Designing a minibinder against UPF0102 protein DNO_0639

The target is UPF0102 protein DNO_0639 from Cardiobacteriaceae, or possibly one domain of it. Its binding site combines a helical face, bearing both hydrophobic and charged side chains, with neighbouring strands and a loop.

Target sequence: MKFPMNNKKMTTKKRGQYGELLAADYLTAHGLNIVAKNVYSRYGEIDLIAQDDRVLVFVEVRLRRAQALVSAAESITPEKLRRCYQSAQDYLQKNYAVPPDCRFDAVLITQYQTHHEIEWLKNVIF

Starting binder, 80 residues: MTFEEVERYVESLGDAEVEALLRKIRAGSDEAADEFLDRFGLVIGYPEDYPLERRRKLAREVLALVLEDIRARRAARRRR

Computed backbone of the complex, before any changes:
């Protein structure tokens, strides 16, 4: 075949957006209000920002298939954590005169053939 | 349901079908959402009594994501 079809790059980006849709719905179902999605700063992107009562929650979303060799939690590096912190500080500076209490959570989604399993990890950065 | 199964379904649709379905989804069609839920069974481990309206909203959002992607990819190929 002289011209192979390759859609992996587009599918991978769309898998990320799909995961974020699932995470936002999950958090809403559990009582949080989604404040913002895909917030950009010069330090990086924040996947989701949510409100849990008086606490502002910065959320990292990971989507993996059930047979992945590396868990979503194991892929969080010190460099990623630093960028997440810097992005959150940038957001707080721009949007609040008095910064609220905040935390960092992760939503880990495992895709099976017939369903998804969601693990919501609270306070993963501190 | 897998996201790849949704992609394959949408990729099988012609341009007119993609546009028509996207219009229905953006207008908030319950019928289009219900057809999607029946075909793909978007199961996320929610409580048993999770409201149908929220499942429909998610179904429409997932469909819109995939429909918009295929429309953009087809447009990009045609500009060459």
């Amino acid at each position: 075949m002289k011209f192979p079809m390759n859609n992996k790059k587009m599918t991978t980006k769309k898998r990320g957006q799909y995961g974020e849709l699932l995470a936002a719905d999950y958090l809403t179902a559990h009582g949080l209000n989604i404040v913002a999605k895909n917030v950009y700063s010069r330090y990086g992107e924040i996947d989701l920002i949510a409100q849990d009562d008086r606490v502002l929650v910065f959320v990292e979303v990971r989507l993996r298939r059930a047979q992945a060799l590396v868990s979503a939690a194991e892929s969080i590096t010190p460099e990623k954590l630093r960028r997440c912190y810097q992005s959150a500080q940038d957001y707080l500076q721009k949007n609040y005169a008095v910064p609220p209490d905040c935390r960092f959570d992760a939503v880990l989604i495992t895709q099976y053939q017939t369903h998804h399993e969601i693990e919501w990890l609270k306070n993963v950065i501190f | 349901m897998t996201f790849e199964e949704v992609e394959r379904y949408v990729e099988s649709l012609g341009d007119a079908e993609v546009e028509a379905l996207l219009r229905k989804i953006r207008a908030g069609s319950d019928e289009a959402a219900d057809e999607f839920l029946d075909r793909f069974g978007l199961v996320i481990g929610y409580p048993e009594d999770y409201p149908l309206e929220r499942r429909r909203k998610l179904a429409r959002e997932v469909l819109a994501l995939v429909l918009e992607d295929i429309r953009a990819r087809r447009a990009a190929r045609r500009r060459r």

At the start, binder Met1, Phe3, Val62 and Leu65 gather around target Tyr18, while binder Glu4 forms salt bridges with target Arg15 and Arg65. A binder loop spanning Val43 to Tyr50 reaches target Leu22, Asp25, Ala29 and His116.

All structures and binding changes here come from computation, not from laboratory measurement. Each step mutates the best binder so far, called the reference.

Q: Would F3Y+V43Y+I44A strengthen the binder's grip on the target?

A: Yes, predicted binding strengthens, and this becomes the reference. Binder Tyr3 keeps the phenylalanine's packing against target Lys14 and Tyr18, though not its contacts with Arg15 and Gln111. Binder Tyr43 trades the valine's backbone hydrogen bonding to target His116 for packing against Leu22, His116 and Ile118, while binder Ala44 lets go of target Leu22. The backbone bond from binder Met1 moves from target Gln113 to Thr114. The new ring at 43 may take over the isoleucine's hydrophobic role, but no mutation can be credited alone.

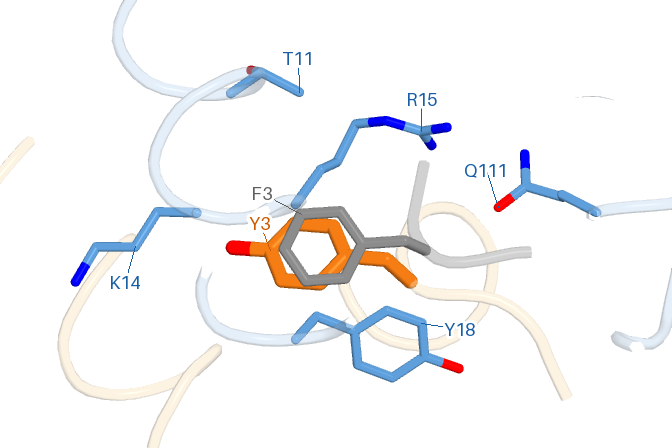
F3Y beside target Lys14, Arg15 and Tyr18, with the old side chain gray, the new one orange and target residues blue. In every panel, a dashed line is a polar contact in that particular model; the text follows the consensus of the predictions, so the two can differ.

Q: If Y3W goes into the binder, is the complex more or less stable?

A: Less stable, by prediction. In the binder's first helix, Trp3 still meets target Lys14 and Tyr18 and adds Arg15, so lost contacts do not explain the result. The larger ring may fit less comfortably.

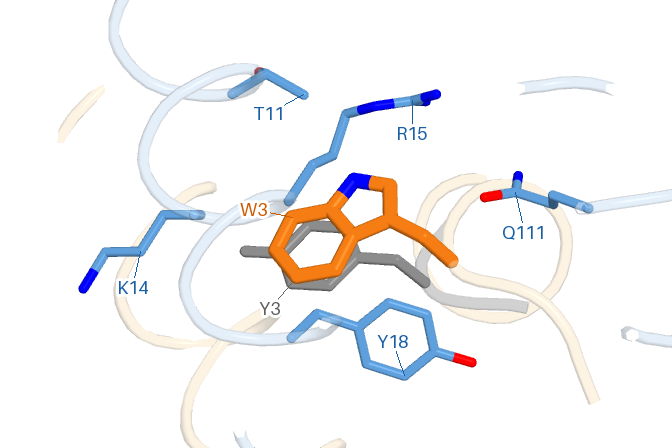
Y3W with target Lys14, Arg15 and Tyr18.

Q: Which better describes the G45L variant: a stronger binder than the reference, or a weaker one?

A: A weaker one, as modelled. Binder Gly45 only grazes target Tyr26, and with leucine there the binder cannot be placed reliably. The loop may need glycine's backbone freedom or lack room for a side chain.

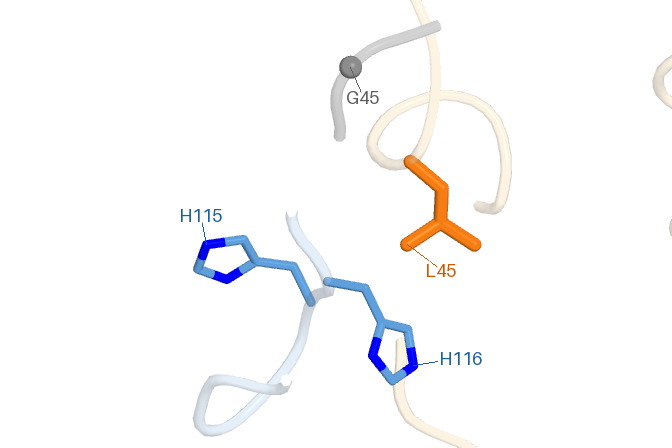
G45L laid onto the earlier design's pose, near target His115 and His116.

Q: Good or bad for binding: R39K+Y43N+P47D?

A: Bad, in the prediction. Binder Arg39, in the third helix, has no lasting target contact, but Tyr43 lies against target Leu22, His116 and Ile118, and binder Pro47 against target Ala29 and His30. The variant's position is uncertain. Small polar replacements plausibly sacrifice this packing, though their separate effects are unknown.

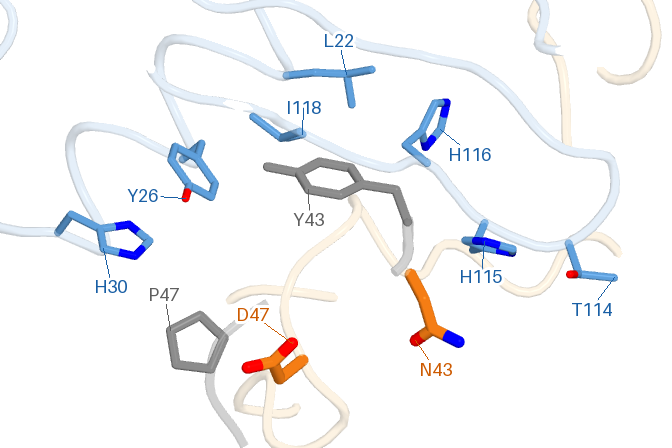
Y43N and P47D with target Leu22, His30, His116 and Ile118.

Q: Does Y3A disrupt or promote association with the target?

A: Predicted association is severely disrupted. Alanine removes the ring that rests against target Lys14 and Tyr18, and no dependable binding arrangement emerges. A methyl group is probably too small to cover the lysine's hydrocarbon stem and the neighbouring aromatic ring.

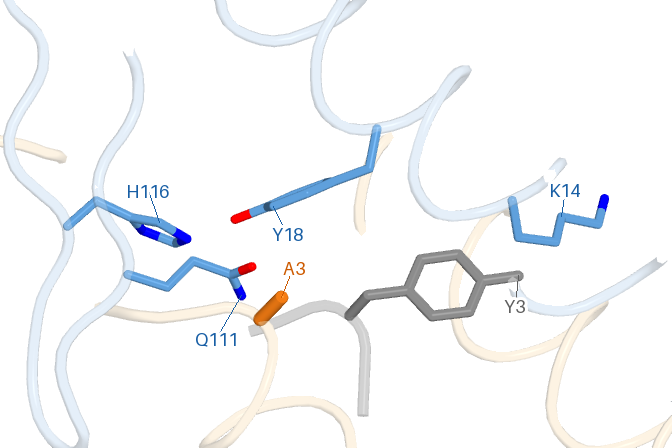
Y3A near target Lys14, Tyr18 and Gln111.

Q: Would A44V tighten the binder's hold?

A: No, the computed hold weakens. Binder Ala44 has no persistent target contact, and the valine variant has no well-defined placement. Because the mutation stands alone, it suggests that this version of the loop accommodates a branched side chain poorly.

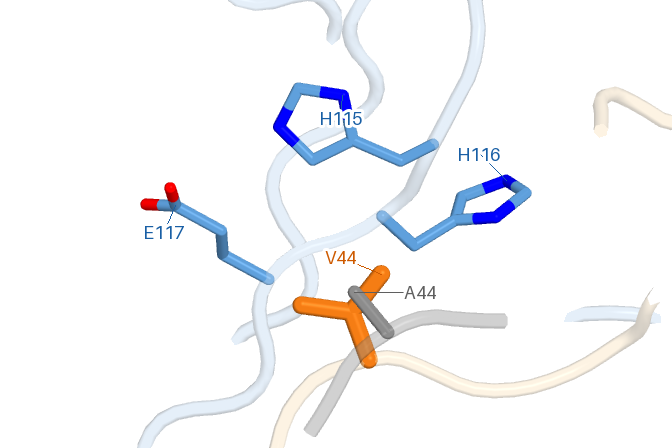
A44V beside target His115, His116 and Glu117.

Q: With Y3K+E5L+E61R, is the complex more or less stable?

A: Much less stable, as predicted. In the reference, binder Glu5 brushes target Thr114 and binder Glu61 leans on target Leu21; the variant's contacts are unresolved. Lysine at binder position 3 removes the ring and brings positive charge toward target Lys14 and Arg15, a plausible penalty, although the other mutations may contribute.

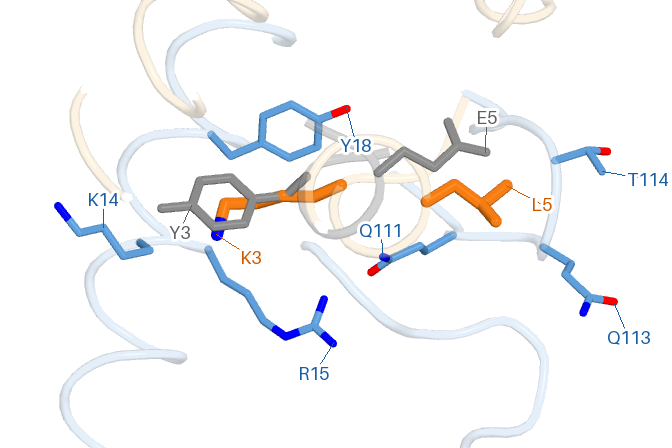
Y3K and E5L with target Lys14, Arg15, Tyr18 and Thr114.

Q: Is D49P+Y50P+A75R a stronger or a weaker binder than the reference?

A: A stronger one by prediction, and all three mutations carry forward. Binder Tyr50 gives up a hydrogen bond to target Asp25 and packing against Ala29, and none of the new residues steadily touches the target. However, binder Tyr43 now hydrogen-bonds to target Asp25. The prolines may stiffen the loop in a useful shape, but their effect is not separated from that of Arg75 in the binder's fourth helix.

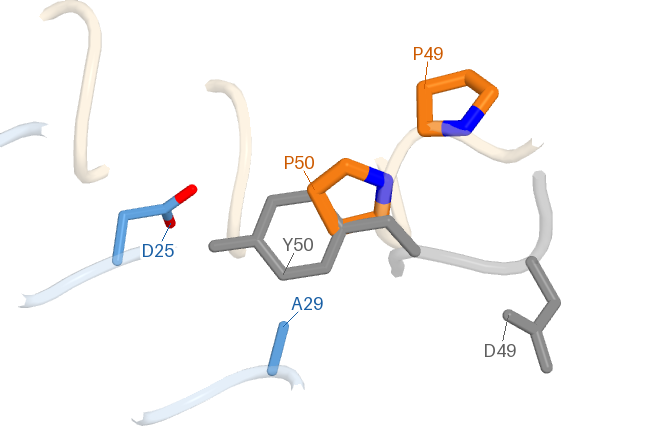
Y50P and D49P near target Asp25 and Ala29.

Q: Is E5S+E35A good or bad for binding?

A: Good, as computed, and it becomes the reference. Binder Glu5 only skims target Gln113, and Ser5 has no regular partner on the target; nor does binder position 35, before or after. Contacts do not explain the gain, which might reflect reduced negative charge or a change within the binder.

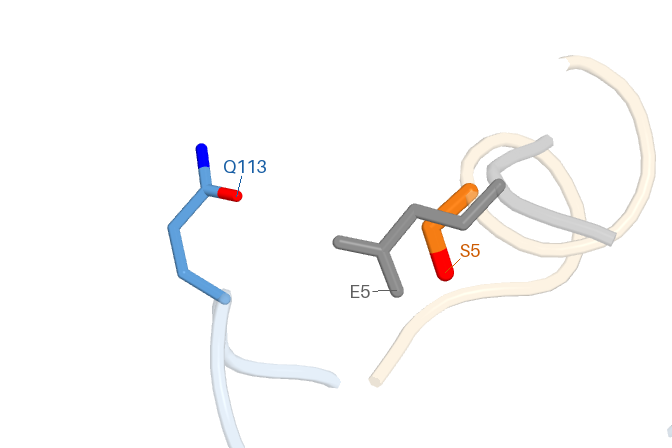
E5S beside target Gln113.

Q: Does Y3L+R73L disrupt association or promote it?

A: It sharply disrupts modelled association. By now, binder Tyr3 packs against target Lys14, Arg15 and Tyr18 and makes a backbone hydrogen bond to Gln111. Leucine keeps the packing partners but loses that bond. At binder position 73, a hydrogen bond to target Thr11 gives way to glancing contacts. New interactions elsewhere, including a salt bridge from binder Asp69 to target Lys14, evidently do not compensate. Either mutation could be responsible.

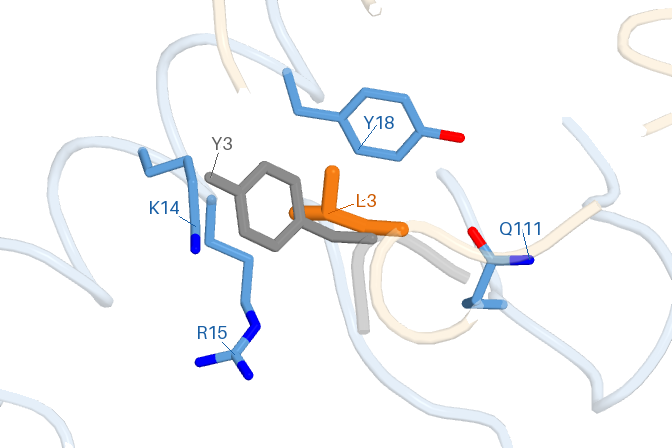
Y3L with target Lys14, Arg15, Tyr18 and Gln111.

Q: Would E11L+K24R+P47D strengthen the grip?

A: No, predicted binding stays roughly where it is, and the reference is unchanged. None of these binder positions, in the first helix, second helix and loop, holds a target contact before or after. P47D appears tolerable here, which casts suspicion on Y43N in the fourth step, although the loop has since changed.

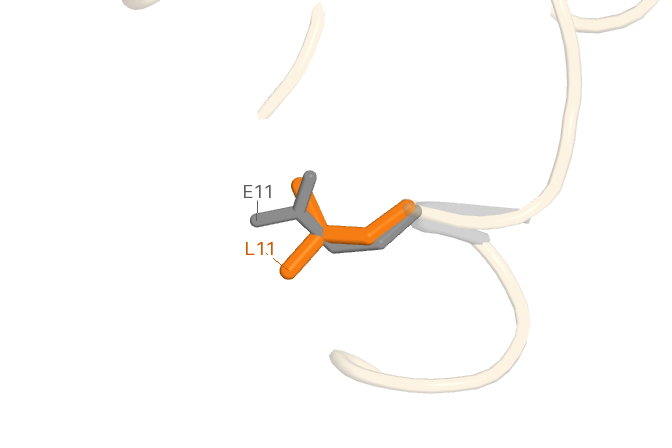
E11L, with no target residue close enough to draw.

Q: If the binder takes Y3W+L65M+D69E, does the complex gain or lose stability?

A: It is predicted to lose a great deal. All three original residues touch target Lys14, and binder Leu65 also fits against target Gln17, Tyr18 and Leu21. The variant has no trustworthy placement. Tryptophan is already unfavorable alone, and lengthening two nearby side chains may crowd this patch further.

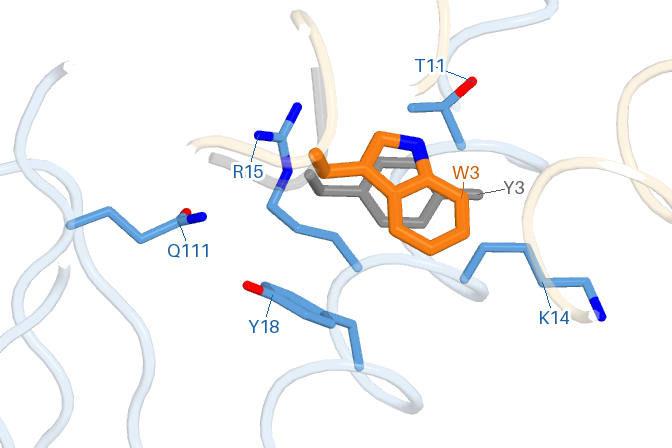
Y3W among target Thr11, Lys14, Arg15 and Tyr18.

Q: Which describes V66I: stronger than the reference, or weaker?

A: Stronger, as modelled, so it carries forward. Neither valine nor isoleucine at this fourth-helix position makes sustained contact with the target. The extra carbon may improve the binder's internal packing next to Leu65, but the interface contacts offer no direct explanation.

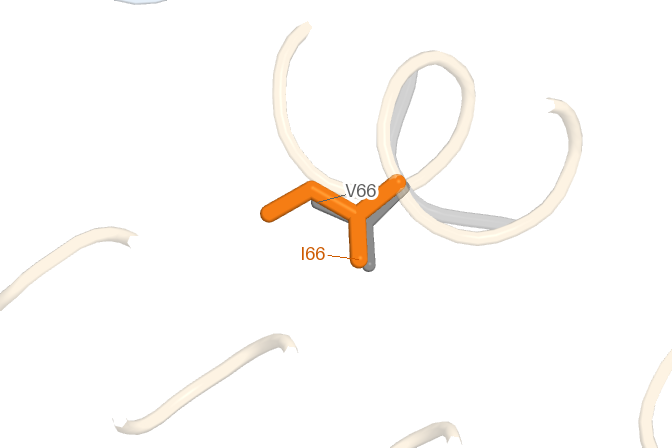
V66I, with no target residue near enough to show.

Q: Good or bad for binding: A44W+V62M?

A: Very bad, by prediction. Binder Ala44 now lightly touches target Thr114, His115 and His116, while binder Val62 sits against target Tyr18. Both replacements are larger, and the resulting arrangement is uncertain. Crowding at either site could account for the loss.

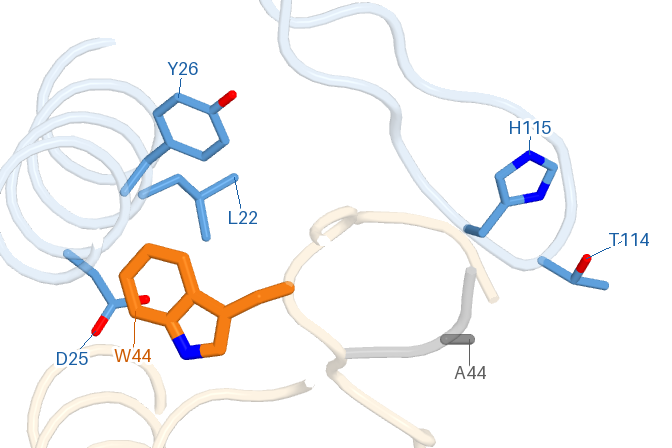
A44W laid onto the earlier design's pose, with target Leu22, Asp25, Tyr26 and His115.

Q: Is association disrupted or promoted by A44P?

A: Computed association is heavily disrupted. Proline, like alanine, only brushes target His116, but binder Tyr46 loses its hydrogen bond and packing with that histidine and settles against target Tyr26. Proline's constrained backbone probably redirects the loop, showing how a residue with little contact can matter through its neighbours.

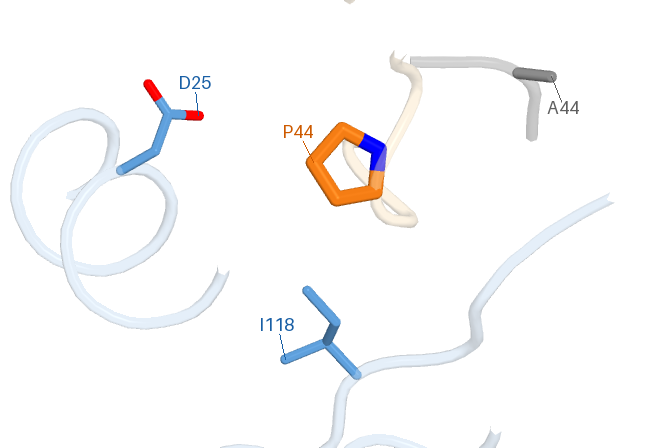
A44P near target Asp25 and Ile118, with the old binder laid onto the new pose.

Q: Would Y3M+E4G+A44L give a firmer grip?

A: No, the expected grip is far weaker. Glycine removes the carboxylate of binder Glu4, which pairs with target Arg15 and Arg65 in the reference, where Glu4 also hydrogen-bonds to target Gln111. The binder additionally loses its ring at 3 and gains bulk at 44. Its new contacts cannot be established, and any of these mutations may hurt.

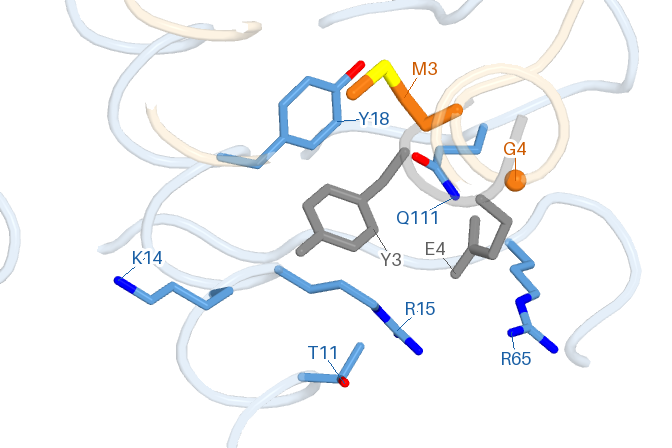
Y3M and E4G laid onto the earlier design's pose, with target Arg15, Tyr18, Arg65 and Gln111.

Q: Would P50H+L58M+D69S make the complex more or less stable?

A: Far less stable, as modelled. Binder Pro50 hardly reaches target Asp25, whereas binder Leu58 rests on target Leu21 and Asp25, and binder Asp69 on target Lys14. The variant finds no convincing fit. A looser loop, altered hydrophobic packing and lost negative charge near the lysine are all possible causes.

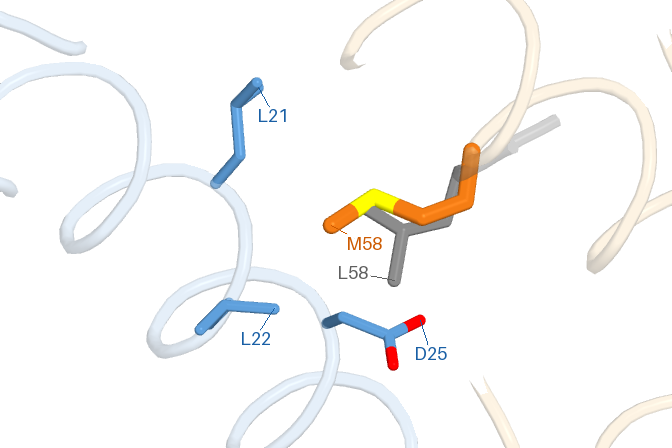
L58M with target Leu21, Leu22 and Asp25.

Q: Does M1S+A44Y make a stronger or a weaker binder than the reference?

A: A much weaker one, by prediction. Binder Tyr44 gains a hydrogen bond to target Asp25 and packing against Tyr26, His116 and Ile118. Yet binder Ser1 touches only target Gln111, giving up methionine's packing on Tyr18 and backbone bond to Thr114. Binder Tyr3 and Tyr46 also lose their hydrogen bonds to the target. The new contacts seem not to repay these losses, though neither mutation is tested alone.

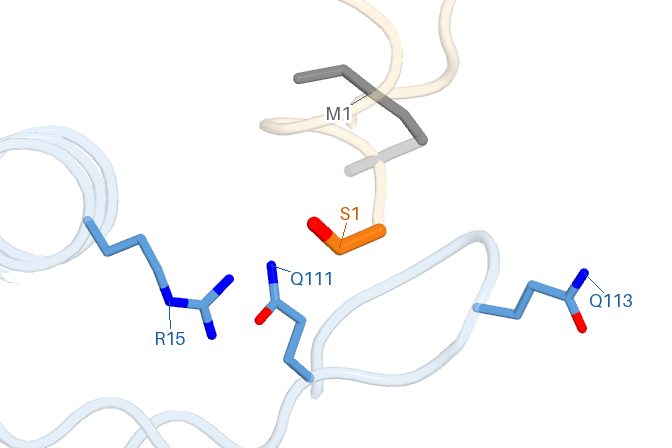
M1S near target Arg15, Gln111 and Gln113, with the old binder laid onto the new pose.

The best design is the reference from the thirteenth step, carrying F3Y+E5S+E35A+V43Y+I44A+D49P+Y50P+V66I+A75R. It is predicted to bind far better than the start, with a confidently modelled interface.

Final sequence: MTYESVERYVESLGDAEVEALLRKIRAGSDEAADAFLDRFGLYAGYPEPPPLERRRKLAREVLALILEDIRARRRARRRR

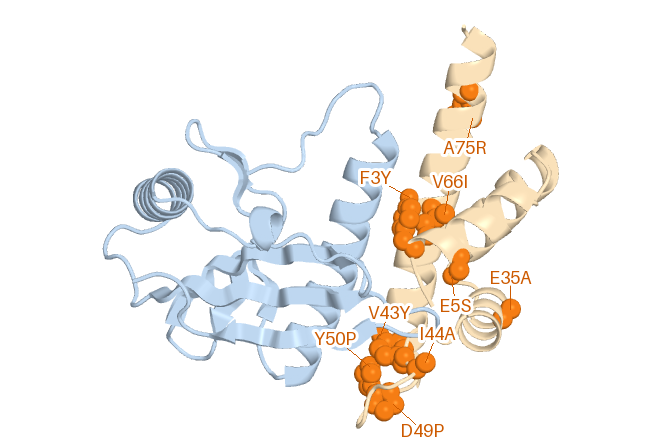
The final complex, with the target pale blue, the binder pale orange and side chains that differ from the start as orange spheres.

The predictions favor a binder that covers target Lys14, Tyr18 and Leu21 with well-fitted, largely hydrophobic side chains. Binder position 3 gives the clearest evidence: tyrosine outperforms both alanine and tryptophan, suggesting that a single aromatic ring fits best. Binder Met1, Leu58, Val62 and Leu65 complete this surface, while acidic Glu4 faces target Arg15 and Arg65, and binder Asp69 lies by target Lys14. These appear worth keeping, though they are changed only in combinations.

In the binder's loop, the favored arrangement has Tyr43 hydrogen-bonding to target Asp25 and Tyr46 to target His116, with small Ala44 and Gly45 between the two tyrosines. Gains can also come from residues with no direct contact, as binder Ile66 shows. The predictions argue against removing or enlarging the ring at 3, placing bulk or proline at 44, and putting a large side chain at 45.